Client: How does a small protein hold on to a surface where exposed aromatic rings and methionines lie among charged side chains?

Consultant: It has to cover the oily groups while leaving the charges with partners or water. That is the problem posed by this site on a bacterial DUF3310 domain-containing protein. Every structure and every verdict on binding here comes from computation, not experiment.

Client: The target sequence is: MVNNPPHYKDASGIECIEVTKHMQFCGGNCFKYLYRAGQKGDAVEDLKKAAWYAERAWIMSEVLNKEAMDGVRLVAKHRTGNIAQAMNFLAEDFWGMVEMRIKSEITRLENE

The starting design, a 91-residue minibinder, is: SKNSPEEKPEVARKKKILLKEIKELIKEVDYELKHGPESSISLLNLIKLALLDMQEELNEEDIKLKLVNQIEENLKAVREKFKKHIKKIKQ

This is the structural model for those sequences.
């Protein structure tokens, strides 16, 4: 394993790259930062990056294929709250709703 | 106040329009949930969740004009996903 490998496998047992390899660039990065938020480093910084990539994915009209949708949904089943909701919206390329759920989570964390 | 005096009338105007549109779209989604195919249930529930989330945000005290404008664009996108789905299942 090359870079930061332990934090790319969460409770789902699915490595982040096994999902993102099926995705387009902006949507894949959005998912990457959602996947790692709260596991390593600053969760708010990761979520800010995820929100930026969700907006970019929306501008680029990115969509998910079946493999990406299935992978995102499997990971989402092992998440809760705003992160799980953001992932469920992401699986259907609801990029604006992904951004909204991410910003709600940032607000929640900043009010802790 | 978080909105300027210039922004308050625009926020009030857009909020009223968007809330009415959201309520009407929820009724359309509910109709399809009740009468449409079981294969639609997952997507329609996600669309309804998006609509309820936007409605909740619009009802927050002192919502900023910037967020109202973002919700307006989100509603357009969600409505288009609903329309595309309905068109697909009627083919």
């Amino acid at each position: 394993m090359v870079n930061n490998p332990p934090h790319y496998k969460d409770a789902s047992g699915i490595e982040c790259i096994e999902v993102t390899k099926h995705m387009q660039f902006c949507g894949g990065n959005c998912f990457k930062y959602l996947y790692r938020a709260g596991q390593k480093g600053d969760a708010v910084e990761d979520l800010k990056k995820a929100a930026w990539y969700a907006e970019r994915a929306w501008i680029m009209s990115e969509v998910l294929n079946k493999e990406a949708m299935d992978g995102v949904r499997l990971v989402a089943k092992h998440r809760t709250g705003n992160i799980a909701q953001a992932m469920n919206f992401l699986a259907e390329d609801f990029w604006g709703m992904v951004e909204m759920r991410i910003k709600s989570e940032i607000t929640r964390l900043e009010n802790e | 106040s978080k909105n300027s005096p210039e922004e308050k009338p625009e926020v009030a105007r857009k909020k009223k329009i968007l809330l009415k549109e959201i309520k009407e779209l929820i009724k359309e989604v509910d109709y399809e949930l009740k009468h449409g195919p079981e294969s639609s249930i997952s997507l329609l529930n996600l669309i309804k969740l998006a609509l309820l989330d936007m409605q909740e945000e619009l009802n927050e005290e002192d919502i900023k004009l910037k967020l109202v404008n973002q919700i307006e664009e989100n509603l357009k996108a969600v409505r288009e996903k609903f329309k595309k789905h309905i068109k697909k299942i009627k083919q």

How do they meet?

Consultant: Binder helix 2 lays L43, L46, I47, L49, A50 and M54 across a patch that includes target F89, F94, M97 and M100, while binder D53 and E57 pair with target R101. Helix 3 reaches target W58, G96 and D93.

Client: Round 1 makes three swaps in helix 2: I47S, A50L and M54L. What happens?

Consultant: The variant ranks far worse, and no reliable complex emerges. In the starting design, I47 meets target F94, A50 lies against F89 and M97, and M54 touches M97 and M100. Lost oily contact or added crowding could be responsible, but the swaps cannot be judged separately.

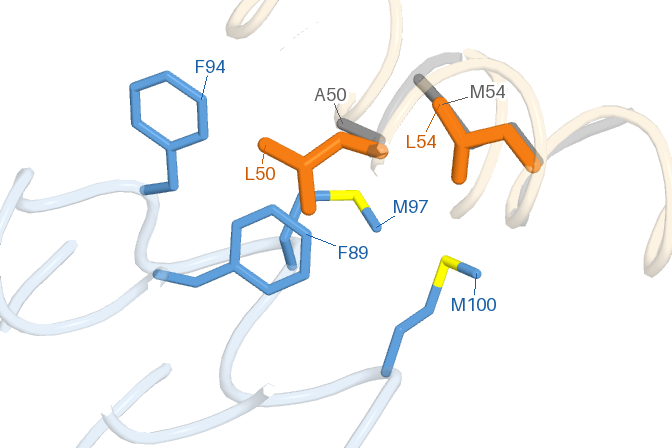
A50L and M54L laid onto the earlier pose near target F89, F94, M97 and M100, with old side chains gray, new ones orange and target residues blue. Throughout, dashed lines are the polar contacts of just the one model drawn; some don't hold up in repeat predictions, and the text doesn't count them.

Client: Round 2 returns to the start and tries S42Q, L46I and Q70K.

Consultant: This is a better predicted binder and becomes the best design so far. Binder S42 has no steady partner, whereas the longer Q42 hydrogen-bonds to target R73. I46 keeps the leucine's contacts with target N88, F89, E92 and F94. Where Q70 only grazes the target, K70 lies along W58 and forms a salt bridge with E99, though near the positive K103. The new polar pairings plausibly contribute, but no single swap can take the credit.

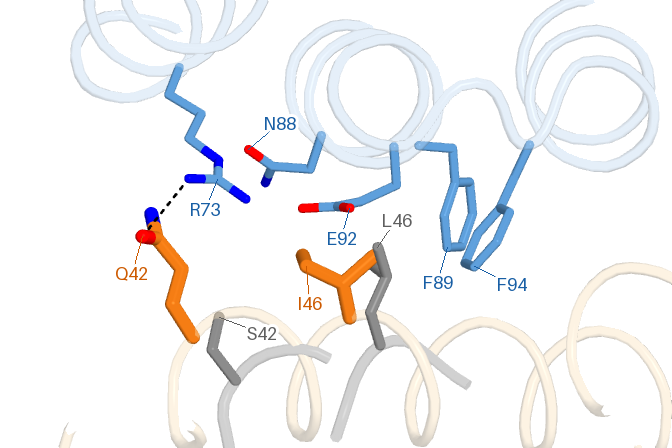
L46I and S42Q with target R73, N88, F89, E92 and F94.

Client: What about I47L alone in round 3?

Consultant: It is predicted to impair binding severely, leaving no trustworthy binding arrangement. Binder I47 rests against target F94. Leucine is just as large and oily but branches farther from the backbone, so I infer that shape matters here.

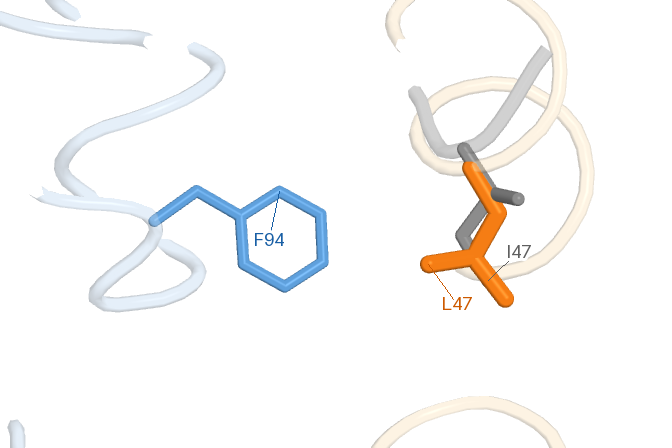
I47L beside target F94.

Client: Round 4 tests A50E.

Consultant: The predicted effect is strongly negative, and the complex can no longer be modelled with confidence. The methyl of binder A50 sits against target F89 and M97. Glutamate would push extra bulk and a charge into that oily spot, probably with neither room nor a partner.

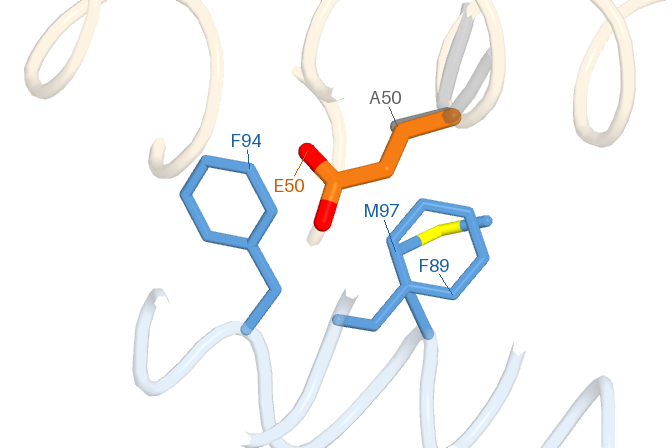
A50E laid onto the earlier pose, with target F89, F94 and M97.

Client: Round 5 combines D53W, K70H and E73A.

Consultant: It ranks about the same, so the round 2 design stays. Binder W53 gives up the salt bridge to target R101 and instead lies against M97, M100 and R101. H70 loses the pairing with target E99 but touches W58 and M100, while A73 still meets W58. Added nonpolar contact may offset the lost charge pairs.

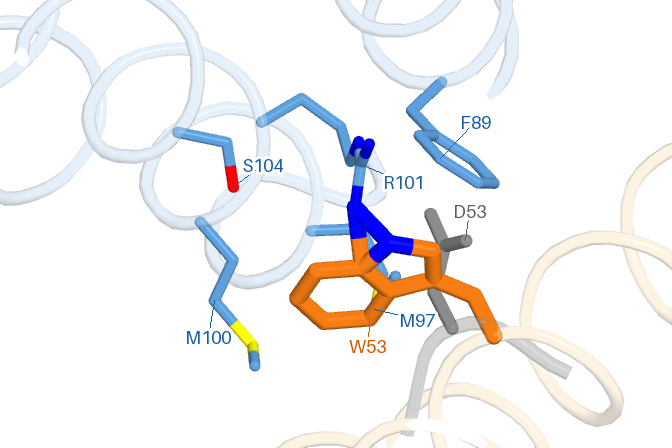
D53W with target F89, M97, M100, R101 and S104.

Client: And V78I, in helix 3, for round 6?

Consultant: That is expected to hurt. Binder V78 already touches target F94, and isoleucine reaches nothing new. Binder E57 gains a salt bridge with target R101, but I46 loses target N88 and K70 loses W58. The extra carbon may nudge the helices out of position.

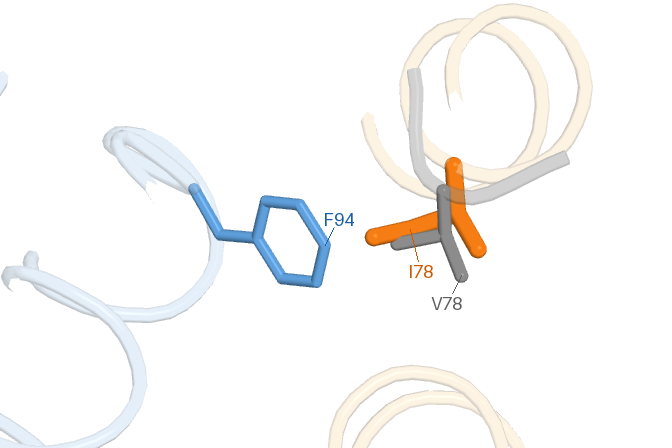
V78I beside target F94.

Client: Round 7 is N74S.

Consultant: It ranks far better and becomes the best design so far. Binder N74 presses against target G96 and M97, while serine only brushes those residues and W58. Meanwhile, binder K70 gains a salt bridge with target E55. A likely reading is that the smaller side chain lets helix 3 settle more comfortably, so less contact at one position can benefit the whole.

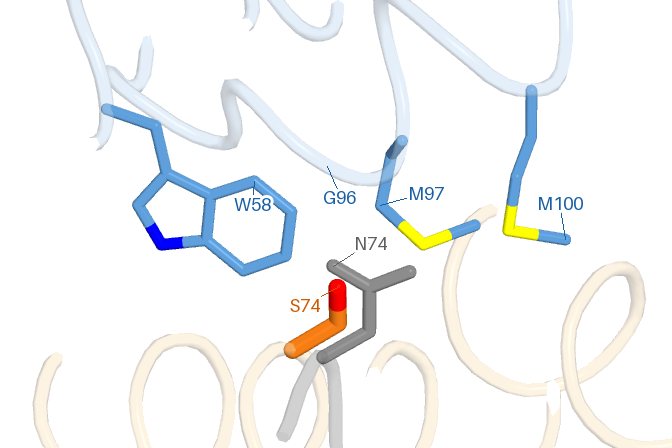
N74S with target W58, G96, M97 and M100.

Client: Round 8 changes that serine with S74D.

Consultant: The result is a poorer predicted binder. Aspartate turns the light touch into a hydrogen bond with target W58, but binder K70 loses its bridge to E55 and Q42 no longer rests against target R73. One hydrogen bond apparently cannot pay for added bulk and charge in this tight space.

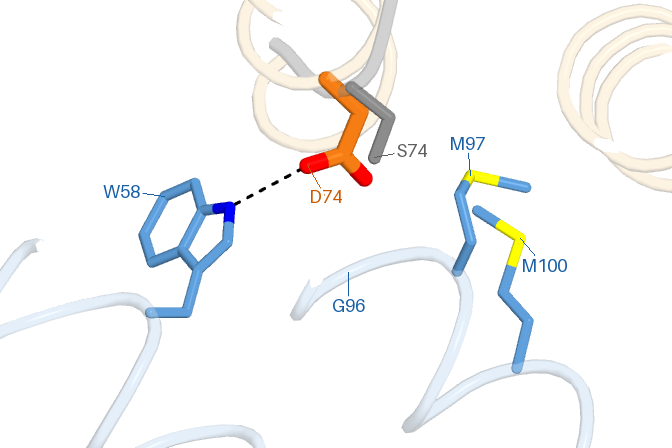
S74D with target W58, G96, M97 and M100.

Client: How does I46R fare in round 9?

Consultant: It is expected to hurt badly. Arginine hydrogen-bonds to target N88 and stays against E92, but abandons the isoleucine's contacts with F89 and F94. Binder L43 also loses target E92. Covering those aromatic rings seems to be worth more than the new polar contact.

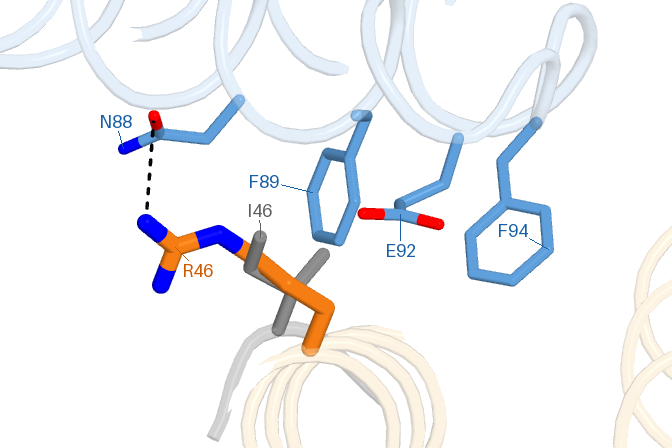
I46R with target N88, F89, E92 and F94.

Client: Round 10 brings E73G.

Consultant: The predicted effect is positive, making this the best design so far. Binder E73 lies against target W58, which glycine scarcely reaches. No new contact explains the gain. Removing the glutamate may ease crowding or an unfavorable charge, although glycine usually costs some helix stability.

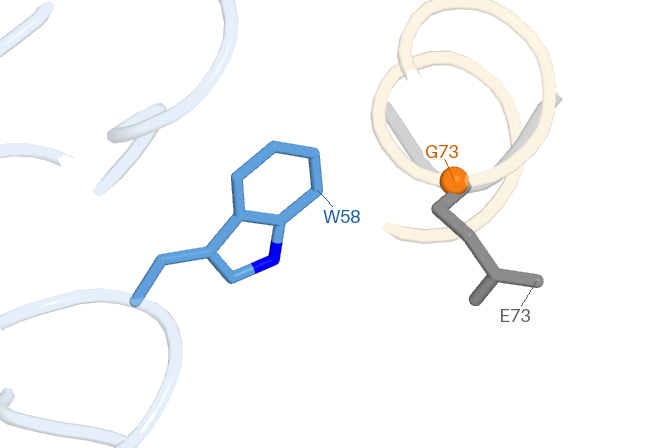
E73G beside target W58.

Client: Round 11 groups E6A, L49Q and E56Q.

Consultant: Predicted binding is essentially unchanged, and the swaps are not kept. Binder positions 6, in a loop, and 56, in helix 2, have no lasting target contact before or after. Q49 retains the leucine's contact with target F89 and adds Q85, with no evident net benefit.

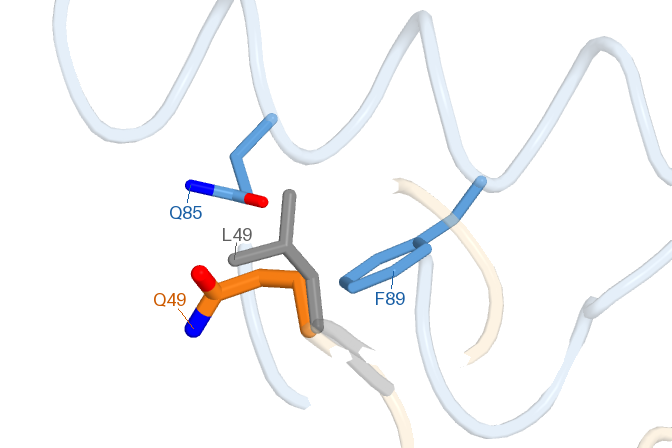
L49Q with target Q85 and F89.

Client: In round 12, the swaps are I47V, A50V and G73N.

Consultant: Together they rank far worse, with no convincing placement on the target. They shorten the side chain facing target F94, enlarge the one facing F89 and M97, and restore bulk near W58. Any of these could spoil the fit, and this round cannot say which.

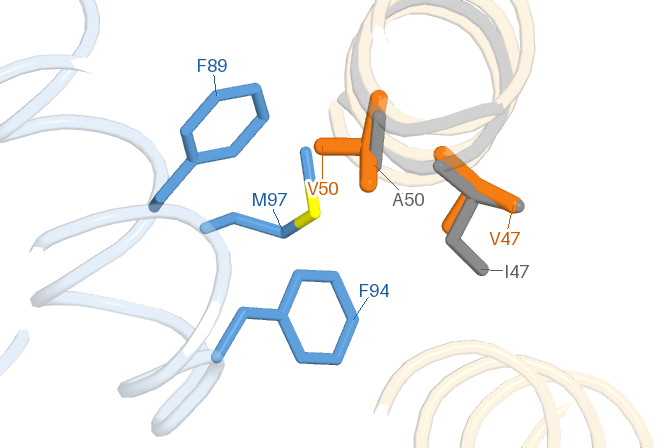
A50V and I47V laid onto the earlier pose, with target F89, F94 and M97.

Client: What do L49A, D53E and K81H do in round 13?

Consultant: They are predicted to impair binding greatly. Binder A49 still touches target F89, and E53 keeps both the M97 contact and the R101 salt bridge. Binder K81 bridges to target D93 and hydrogen-bonds to the E92 backbone; histidine still bonds to E92 and touches F94, but loses the bridge. That loss is a reasonable suspect, though the other swaps may share the blame.

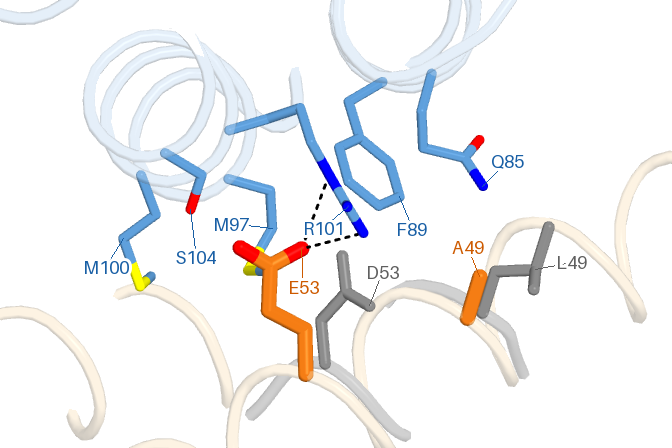
D53E and L49A with target Q85, F89, M97, M100, R101 and S104.

Client: Round 14 tries A50F.

Consultant: This is a much poorer predicted binder, for which no dependable complex is found. Phenylalanine would suit target F89 and M97 chemically, but it is far larger than alanine. Every enlargement tried at binder position 50, charged or oily, alone or in company, ends this way, which points to lack of room.

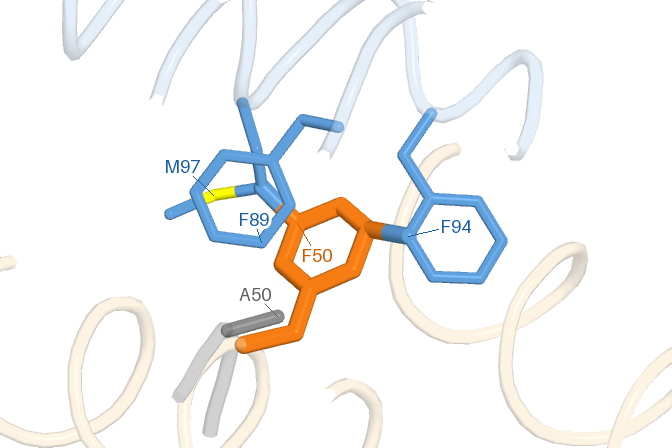
A50F with target F89, F94 and M97.

Client: And S74I in round 15?

Consultant: It ranks worse. Isoleucine makes fuller contact than serine with target W58, G96 and M97, yet binder M54 loses target M97 and K70 loses its bridge to E55. That bridge is also absent with asparagine and aspartate, suggesting that larger side chains at position 74 hold helix 3 away from its preferred seat.

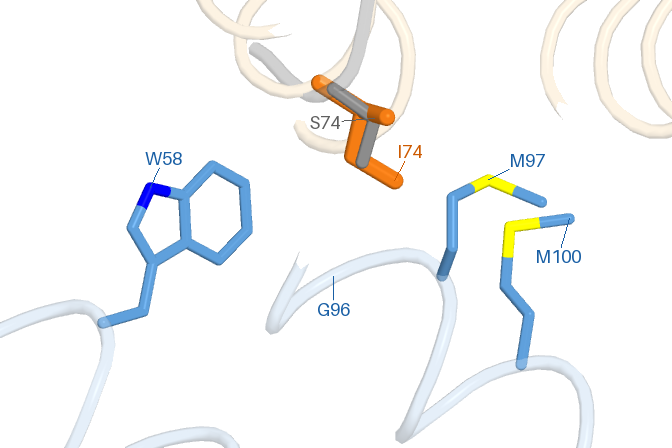
S74I with target W58, G96, M97 and M100.

Client: Round 16 takes L49Q by itself.

Consultant: The predicted effect is neutral, so leucine stays. Glutamine touches target F89 just as leucine does. Binder position 49 probably lies at the rim of the patch, where a polar tip can remain in water.

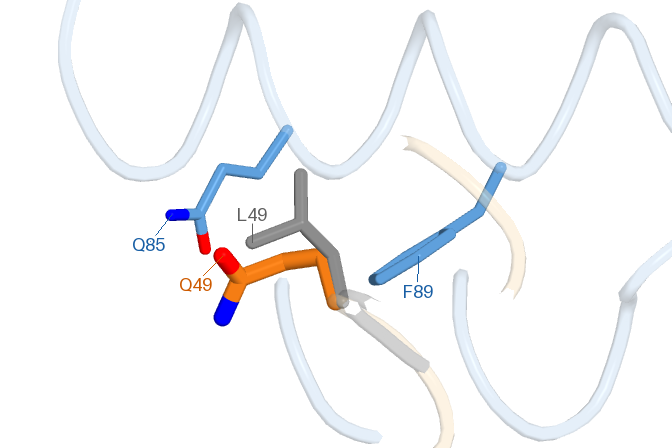
L49Q with target Q85 and F89.

Client: Which design comes out best overall?

Consultant: The round 10 design, carrying S42Q, L46I, Q70K, N74S and E73G. It ranks far better than the start, and its interface is predicted with confidence.

Its sequence is: SKNSPEEKPEVARKKKILLKEIKELIKEVDYELKHGPESSIQLLNIIKLALLDMQEELNEEDIKLKLVNKIEGSLKAVREKFKKHIKKIKQ

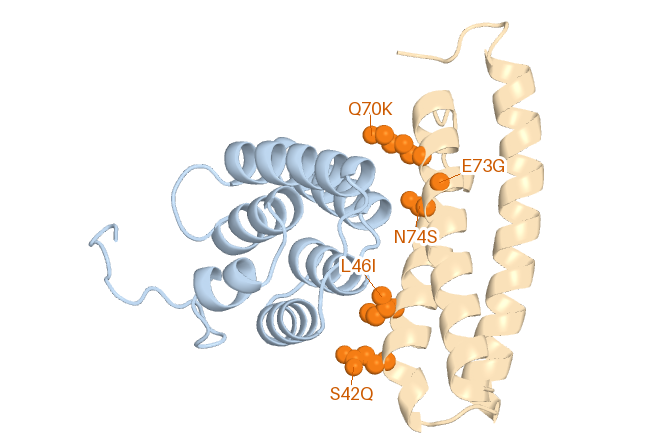
The final complex, with the target pale blue, the binder pale orange and side chains that differ from the start as orange spheres.

Client: So what does this target want from a binder?

Consultant: The predictions favor a closely fitted nonpolar center over target F89, F94 and M97. On the binder, that means an aliphatic side chain at 46, isoleucine at 47, alanine at 50 and valine at 78, with M54 alongside. Facing target W58 and G96, they favor very small residues: glycine at 73 and serine at 74.

Around that center, the favored design pairs binder K70 with target E55 and E99, K81 with D93, and D53 with R101, and sets Q42 against target R73, although none of these is tested alone. Binder position 49 accepts either leucine or glutamine.

The predictions argue against enlarging binder positions 50, 74 or 78, changing the branching at 47, or putting a charge against the target's phenylalanines. Above all, avoid adding a contact at the expense of the fit around it.